This site on a toxin from Bacteroidota poses a mixed chemical problem. Its strands present aromatic, polar and basic side chains close together, while the surrounding loops mix exposed hydrophobic groups with charges of both signs. A binder has to cover the nonpolar surface while giving partners to the polar groups it buries. All structures and outcomes here are computational predictions, untested by experiment.

Target: MTSIAAIESFLQDFKYKLGFWGLFLRTERGKNFETIKELEYSVEDVKNELRDLAVANYSGGPLSDVLYKGADMWVFGKMVQSREVYIKIALGQPSSKVICISFHFAEHSMIYPYK

Starting minibinder, 69 residues: MDEAYFRTPEGNIYLYHMLVDIPDSLSPSEAAIYRRAIDLLRRSDNPRLRRWARENAPALRRRIARAAA

Predicted structure:
């Protein structure tokens, strides 16, 4: 089971890179695009939501990307405009943008081990 | 696909997060992997995941079919 310290370490690294290198948001995924459009969010609004992530939002990970051999993926959830949003993020390559793989309304209630 | 891993507690959590985040488009080989993920979770030793998979299997199969179309 992933420890609070591991989640905090990931979030610290993620938020540092987010601020320094920026965000690559996978908007070509239709669910992400549709959610962001419905929220009327800019990319900066998405970045603000990611900056606010805390241990209480943790829902899963690290998940090894065994299918596509990408970076480890971390799953968080939070309420945005009174709707639960599923967030899957990765640190990406060294000295590169962090990656938001998923930012879309949750289709199923999420579990928060440390909420 | 290493099915032994996916029967472990950690592998079951991986399968759950695959199934709650199905891509908009799937190749035929990817769709087969996602359908197999349903079958594996329906037989999970974790009773919450097993129940979740059984309750959601029809909707998940429809979602996979749309993505593969």
């Amino acid at each position: 089971m992933t420890s609070i310290a591991a989640i905090e370490s990931f979030l610290q690294d993620f938020k540092y890179k987010l601020g320094f290198w920026g965000l690559f948001l996978r908007t070509e995924r239709g669910k992400n695009f549709e959610t962001i459009k419905e929220l009327e969010y800019s990319v900066e609004d998405v970045k603000n939501e990611l900056r606010d992530l805390a241990v209480a939002n943790y829902s899963g990970g690290p998940l090894s990307d065994v299918l596509y051999k990408g970076a480890d993926m971390w799953v968080f959830g939070k309420m945005v405009q009174s709707r639960e949003v599923y967030i899957k993020i990765a640190l990406g390559q060294p000295s590169s943008k962090v990656i938001c793989i998923s930012f879309h309304f949750a289709e199923h209630s999420m579990i928060y081990p440390y909420k | 696909m290493d099915e032994a891993y996916f029967r472990t507690p950690e592998g079951n959590i991986y399968l759950y997060h695959m199934l709650v985040d199905i891509p908009d488009s799937l190749s035929p080989s990817e769709a087969a992997i996602y359908r197999r993920a349903i079958d594996l979770l329906r037989r999970s030793d974790n009773p919450r995941l097993r129940r979740w998979a059984r309750e959601n299997a029809p909707a998940l199969r429809r979602r996979i079919a749309r993505a593969a179309a």

Changes are always in the binder. Each mutant is made from and compared with the parent, the best design up to that point.

## Mutant 1

The predicted change in binding for D21E+N56F is a decrease. Binder loop residue D21 forms salt bridges with target R29 and K88, hydrogen-bonds to S102 and H104, and packs on Y86. N56, in helix 4, only grazes target H108. The mutant cannot be docked reliably. Glutamate's extra length may misplace the carboxylate, though the bulky phenylalanine could also be responsible.

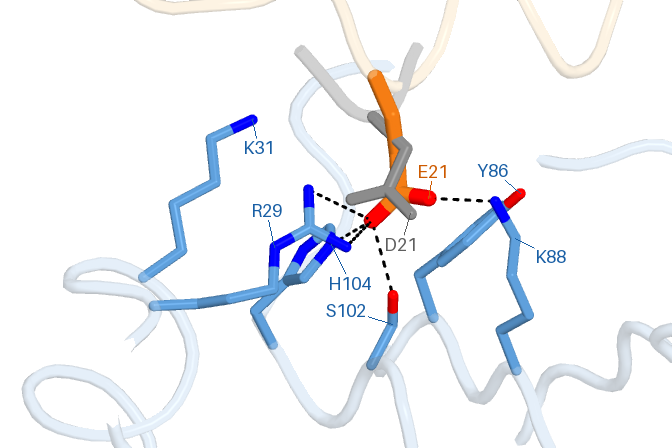
D21E beside target R29, Y86, K88, S102 and H104, with the old side chain gray, the new one orange and target residues blue. Dashes in these pictures mark polar contacts in a single prediction; the discussion ignores those that don't recur across predictions.

## Mutant 2

With Y14F+D24N in place, the target is predicted to be engaged worse than by the parent. Y14, in helix 2, lies on target L63 and V66, and loop residue D24 hydrogen-bonds to the target's G30 backbone. Removing a hydroxyl and a charge leaves no dependable model of the complex, which these contacts do not readily explain.

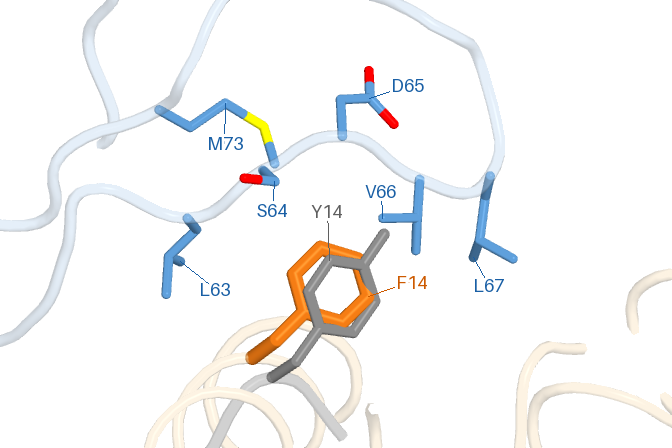
Y14F with target L63, V66 and L67.

## Mutant 3

I'd call H17E+E30D a predicted loser for binding. H17, in helix 2, rests against target L63, V75 and Y86 and hydrogen-bonds to Y86. E30, in helix 3, packs on and hydrogen-bonds to target Y68. The mutant's placement is uncertain. A carboxylate plausibly suits H17's largely nonpolar surroundings poorly, and aspartate may fall short of Y68.

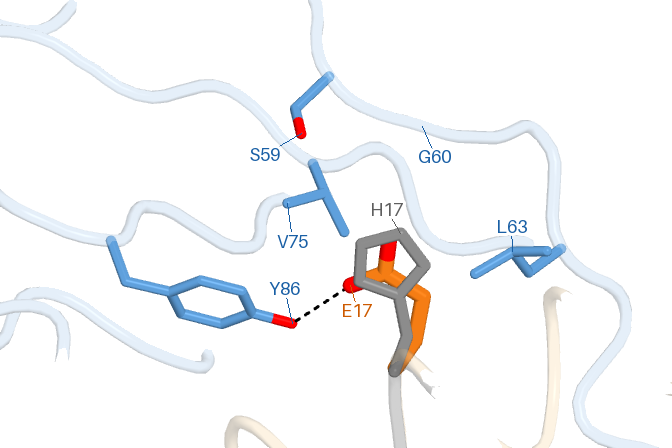
H17E with target L63, V75 and Y86.

## Mutant 4

The short version for D21N+I22V: much worse predicted binding. No clear binding mode emerges. Asparagine keeps D21's size but cannot form its salt bridges with target R29 and K88. Since neighboring I22 only brushes R29, the lost charge is the likelier cause.

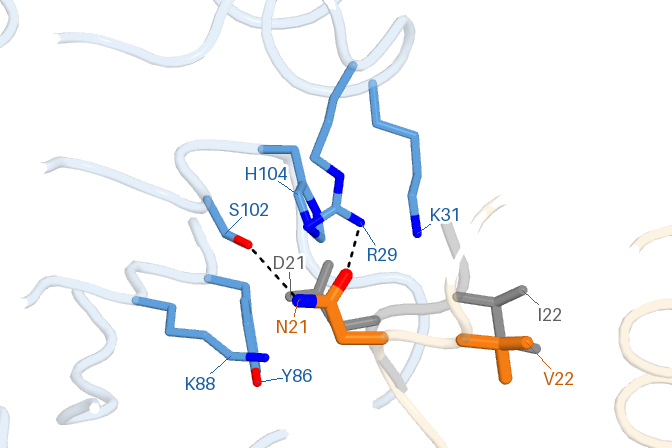
D21N+I22V with target R29, K88, S102 and H104.

## Mutant 5

For H17D+D24G, computed binding goes down. The complex is again poorly defined. An acid replaces the ring lying against target L63, V75 and Y86, while glycine removes the side chain that bonds to G30. Both acids at position 17 fare badly, suggesting that the ring matters, although neither is tested alone.

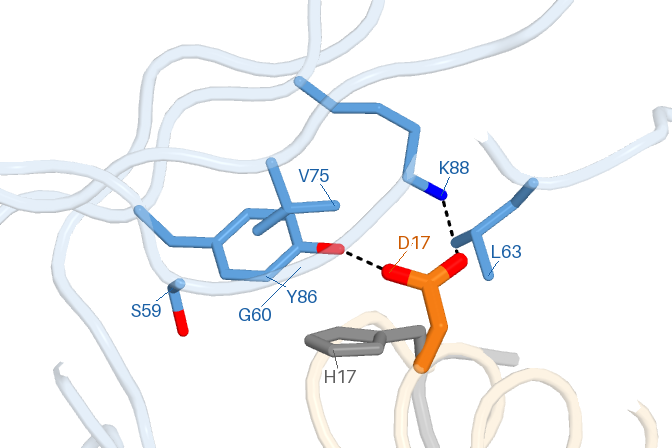
H17D with target L63, V75, Y86 and K88.

## Mutant 6

Carrying I22K+R63G, the binder is expected to hold the target less well than the parent does. R63, in helix 4, sits near the like charge of target K31, but removing it here yields no trustworthy complex. Lysine at 22 may be repelled by target R29, and glycine may loosen the helix.

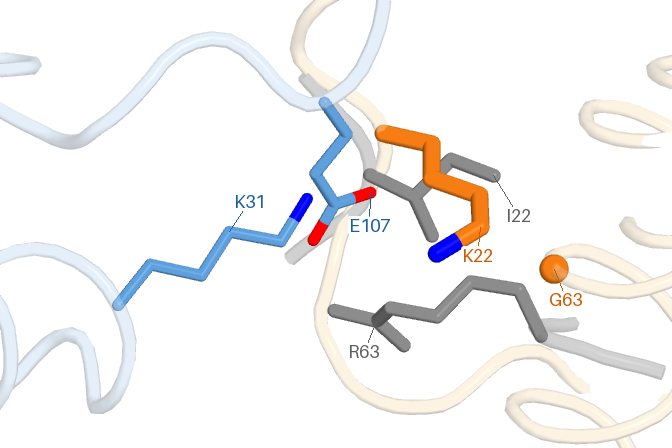
I22K+R63G with target K31 and E107.

## Mutant 7

I'd rate V20M+L60I a predicted winner for binding. V20, in helix 2, packs on target Y86; the longer methionine keeps that contact and reaches H108. In helix 4, I60 also meets H108, where L60 has no steady partner. Binder Y5 gains target V66 and Y16 gains I111, while I33 leaves L67. Better enclosure of the H108 ring probably helps, and this mutant becomes the parent.

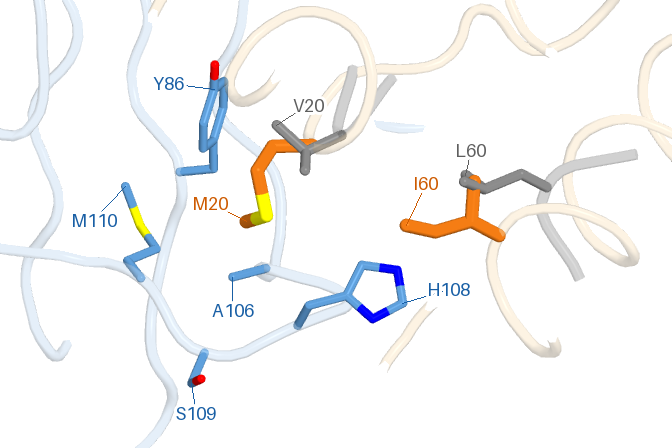
V20M+L60I with target Y86 and H108.

## Mutant 8

In brief, I13T+N56D is predicted to bind worse. Position 13, in helix 2, stays at the fringe of target L63. D56 packs on and hydrogen-bonds to target H108, as N56 does in this parent, and binder Y16 adds a bond to the S109 backbone. The contacts do not account for the decline.

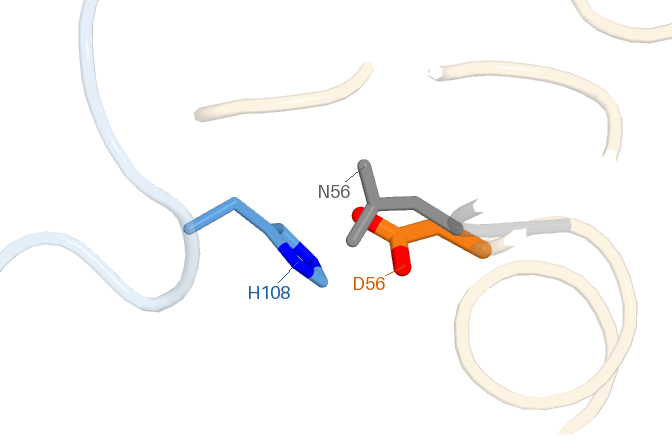
N56D with target H108.

## Mutant 9

The modelled change in binding for Y14I+R63S is essentially none. Isoleucine keeps target L63 but gives up S64 and V66. Serine escapes target K31's like charge but forfeits the salt bridge R63 makes with E107 in this parent. Elsewhere, binder M18 shifts from target L67 to V66, Y5 loses V66, and I22 gains a backbone bond to R29. Gains and losses may cancel, and the parent stays.

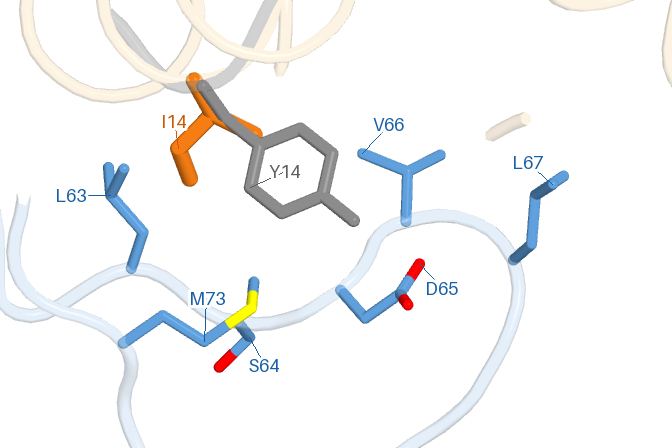
Y14I with target L63, S64 and V66.

## Mutant 10

With Y5I+M20W, predicted engagement of the target is far worse than the parent's. Y5, in helix 1, covers target V66, and M20 fits against Y86 and H108. The mutant finds no convincing placement. Rigid tryptophan may be too large for a space that accepts valine and methionine, though Y5I could contribute.

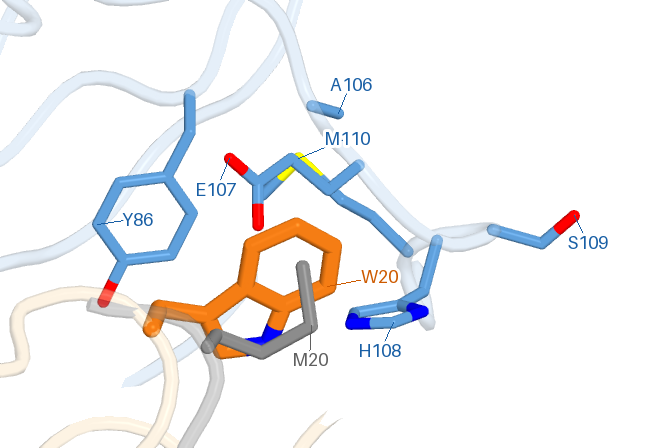
M20W with target Y86 and H108.

## Mutant 11

I'd count Y16V+R63Q as a predicted winner. Glutamine trades the salt bridge with target E107 for hydrogen bonds to E107 and H108, and carries no charge to oppose K31. Valine, in helix 2, drops Y16's packing and backbone bond at target I111. Binder H17, R48 and W52 also shed packing contacts. A neutral amide between opposite charges may outweigh these losses, and both changes carry forward.

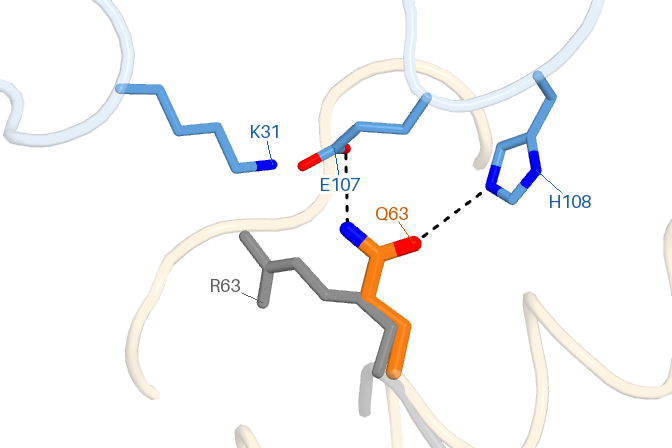
R63Q with target K31, E107 and H108.

## Mutant 12

The short version for D24T+N56H: better predicted binding. D24 by now only skims target G30 and K31, whereas threonine packs on K31. Histidine keeps N56's packing on target H108 and extends to S109, with a hydrogen bond. Either closer fit could explain the gain, and the pair joins the parent.

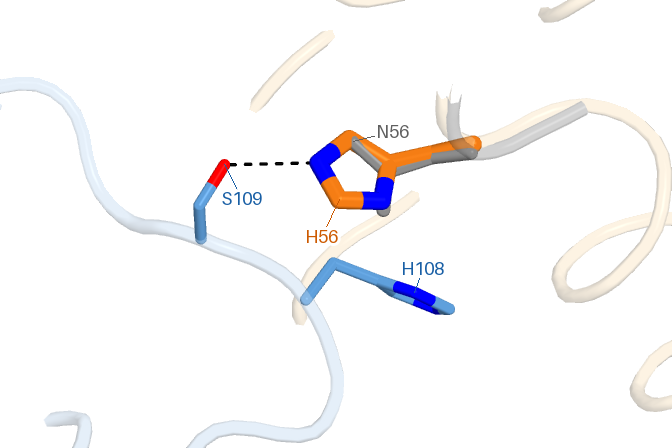
N56H with target H108 and S109.

## Mutant 13

For A59Q+I60V, the computed change in binding is a large decrease. Q59, in helix 4, makes only glancing contact with target E107 and H108. V60 still packs on H108, but binder H56 loses its hydrogen bond to S109. The helix may sit differently against this loop, though so small a contact change hardly explains the size of the drop.

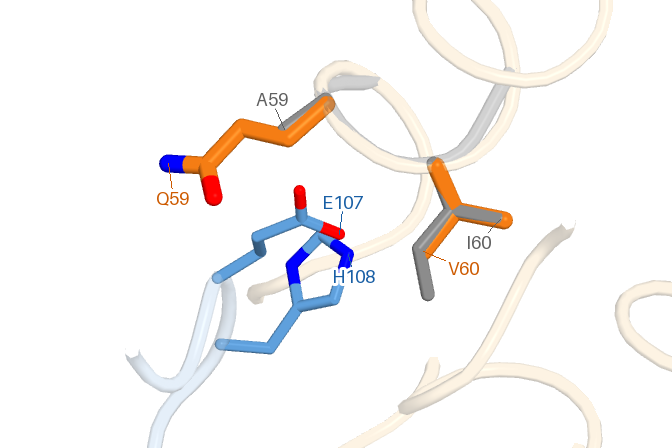
A59Q+I60V with target E107 and H108.

## Mutant 14

With Y14Q+R48Q in place, the binder is modelled to engage the target better than the parent does. Glutamine at 14 gives up target V66 and L67, keeps L63, and both packs on S64 and hydrogen-bonds to its backbone. Position 48, in helix 4, remains marginal to target I111. The new backbone bond is a plausible source of the gain, though reduced positive charge may also help. Both changes are kept.

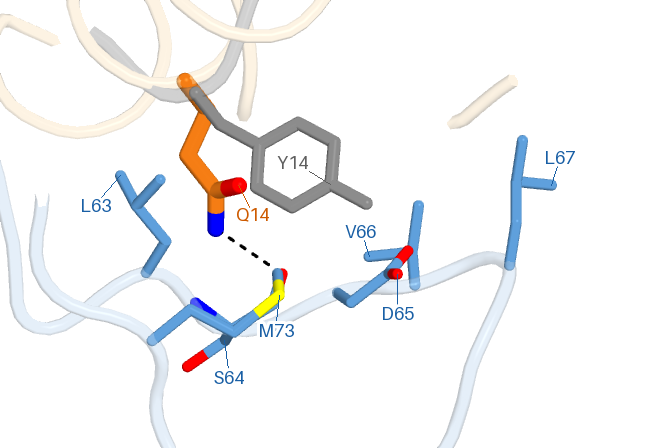
Y14Q with target L63, S64, V66 and L67.

## Mutant 15

I'd call I60S+Q63E a heavy loser in predicted binding. Serine loses the packing on target H108. Glutamate gains a salt bridge with K31 but faces E107's like charge and loses the amide's hydrogen bonds. Binder W52 lets go of target S109 and I111, while P23, E30 and I33 pick up R29, Y68 and L67. The binder appears to shift away from the H108 loop.

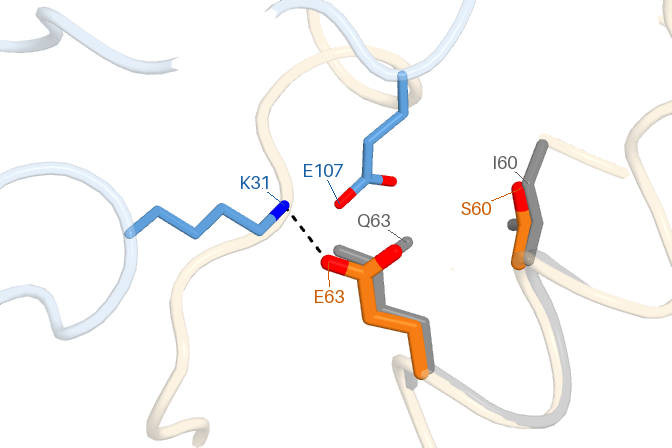
I60S+Q63E with target K31 and E107, the old binder laid onto the new pose.

## Mutant 16

Summing up L19K+D21P: far worse predicted binding. L19, in helix 2, has little contact with target H108, but proline removes the carboxylate serving R29, K88, S102 and H104, and constrains the loop. No reliable complex results. As with the other replacements of D21, disruption of that network is the likeliest cause.

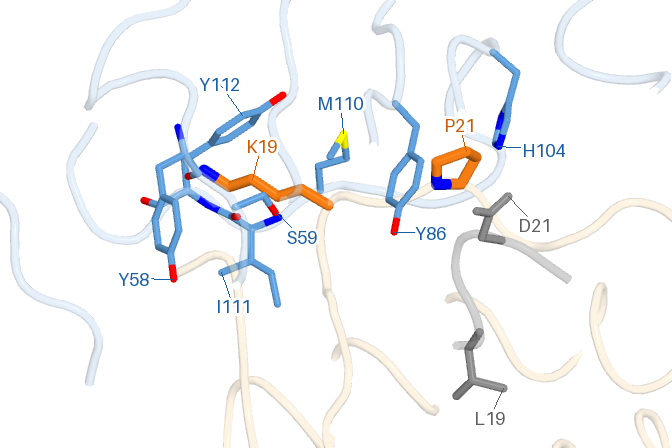
L19K+D21P with target Y86, H104, M110 and I111, the mutant laid onto the earlier design's pose.

## What the target wants

The best design is mutant 14, which combines Y14Q, Y16V, V20M, D24T, R48Q, N56H, L60I and R63Q. It is predicted to bind far better than the start, with a confidently modelled interface.

Final sequence: MDEAYFRTPEGNIQLVHMLMDIPTSLSPSEAAIYRRAIDLLRRSDNPQLRRWAREHAPAIRRQIARAAA

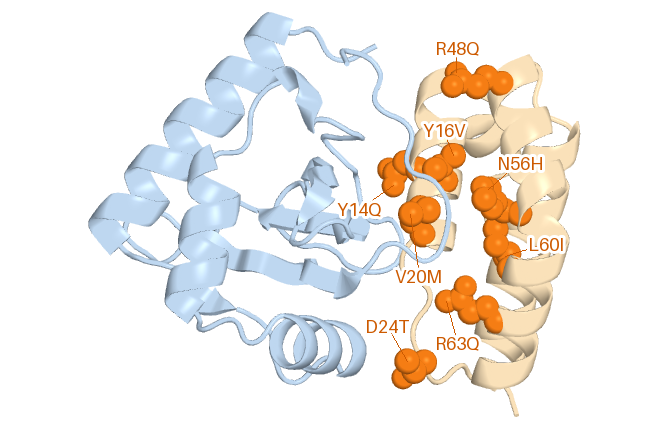
The final complex, target pale blue and binder pale orange, with side chains that differ from the start as orange spheres.

The predictions favor an aspartate at binder position 21, paired with target R29, K88, S102 and H104. Nearby, they favor histidine at 17 against target L63, V75 and Y86, and flexible methionine at 20 bridging Y86 and H108. Along the target's E107 to I111 loop, helix 4 does best with I60 on H108, H56 and W52 bonding to S109, and neutral Q63 bonding to E107 and H108. At the edges, Q14 meets the target's S64 backbone and T24 packs on K31.

Since every mutant carries paired changes, these individual preferences are inferences. They argue against replacing D21, putting acids at 17, 56 or 63, crowding position 20 with tryptophan, or shrinking I60.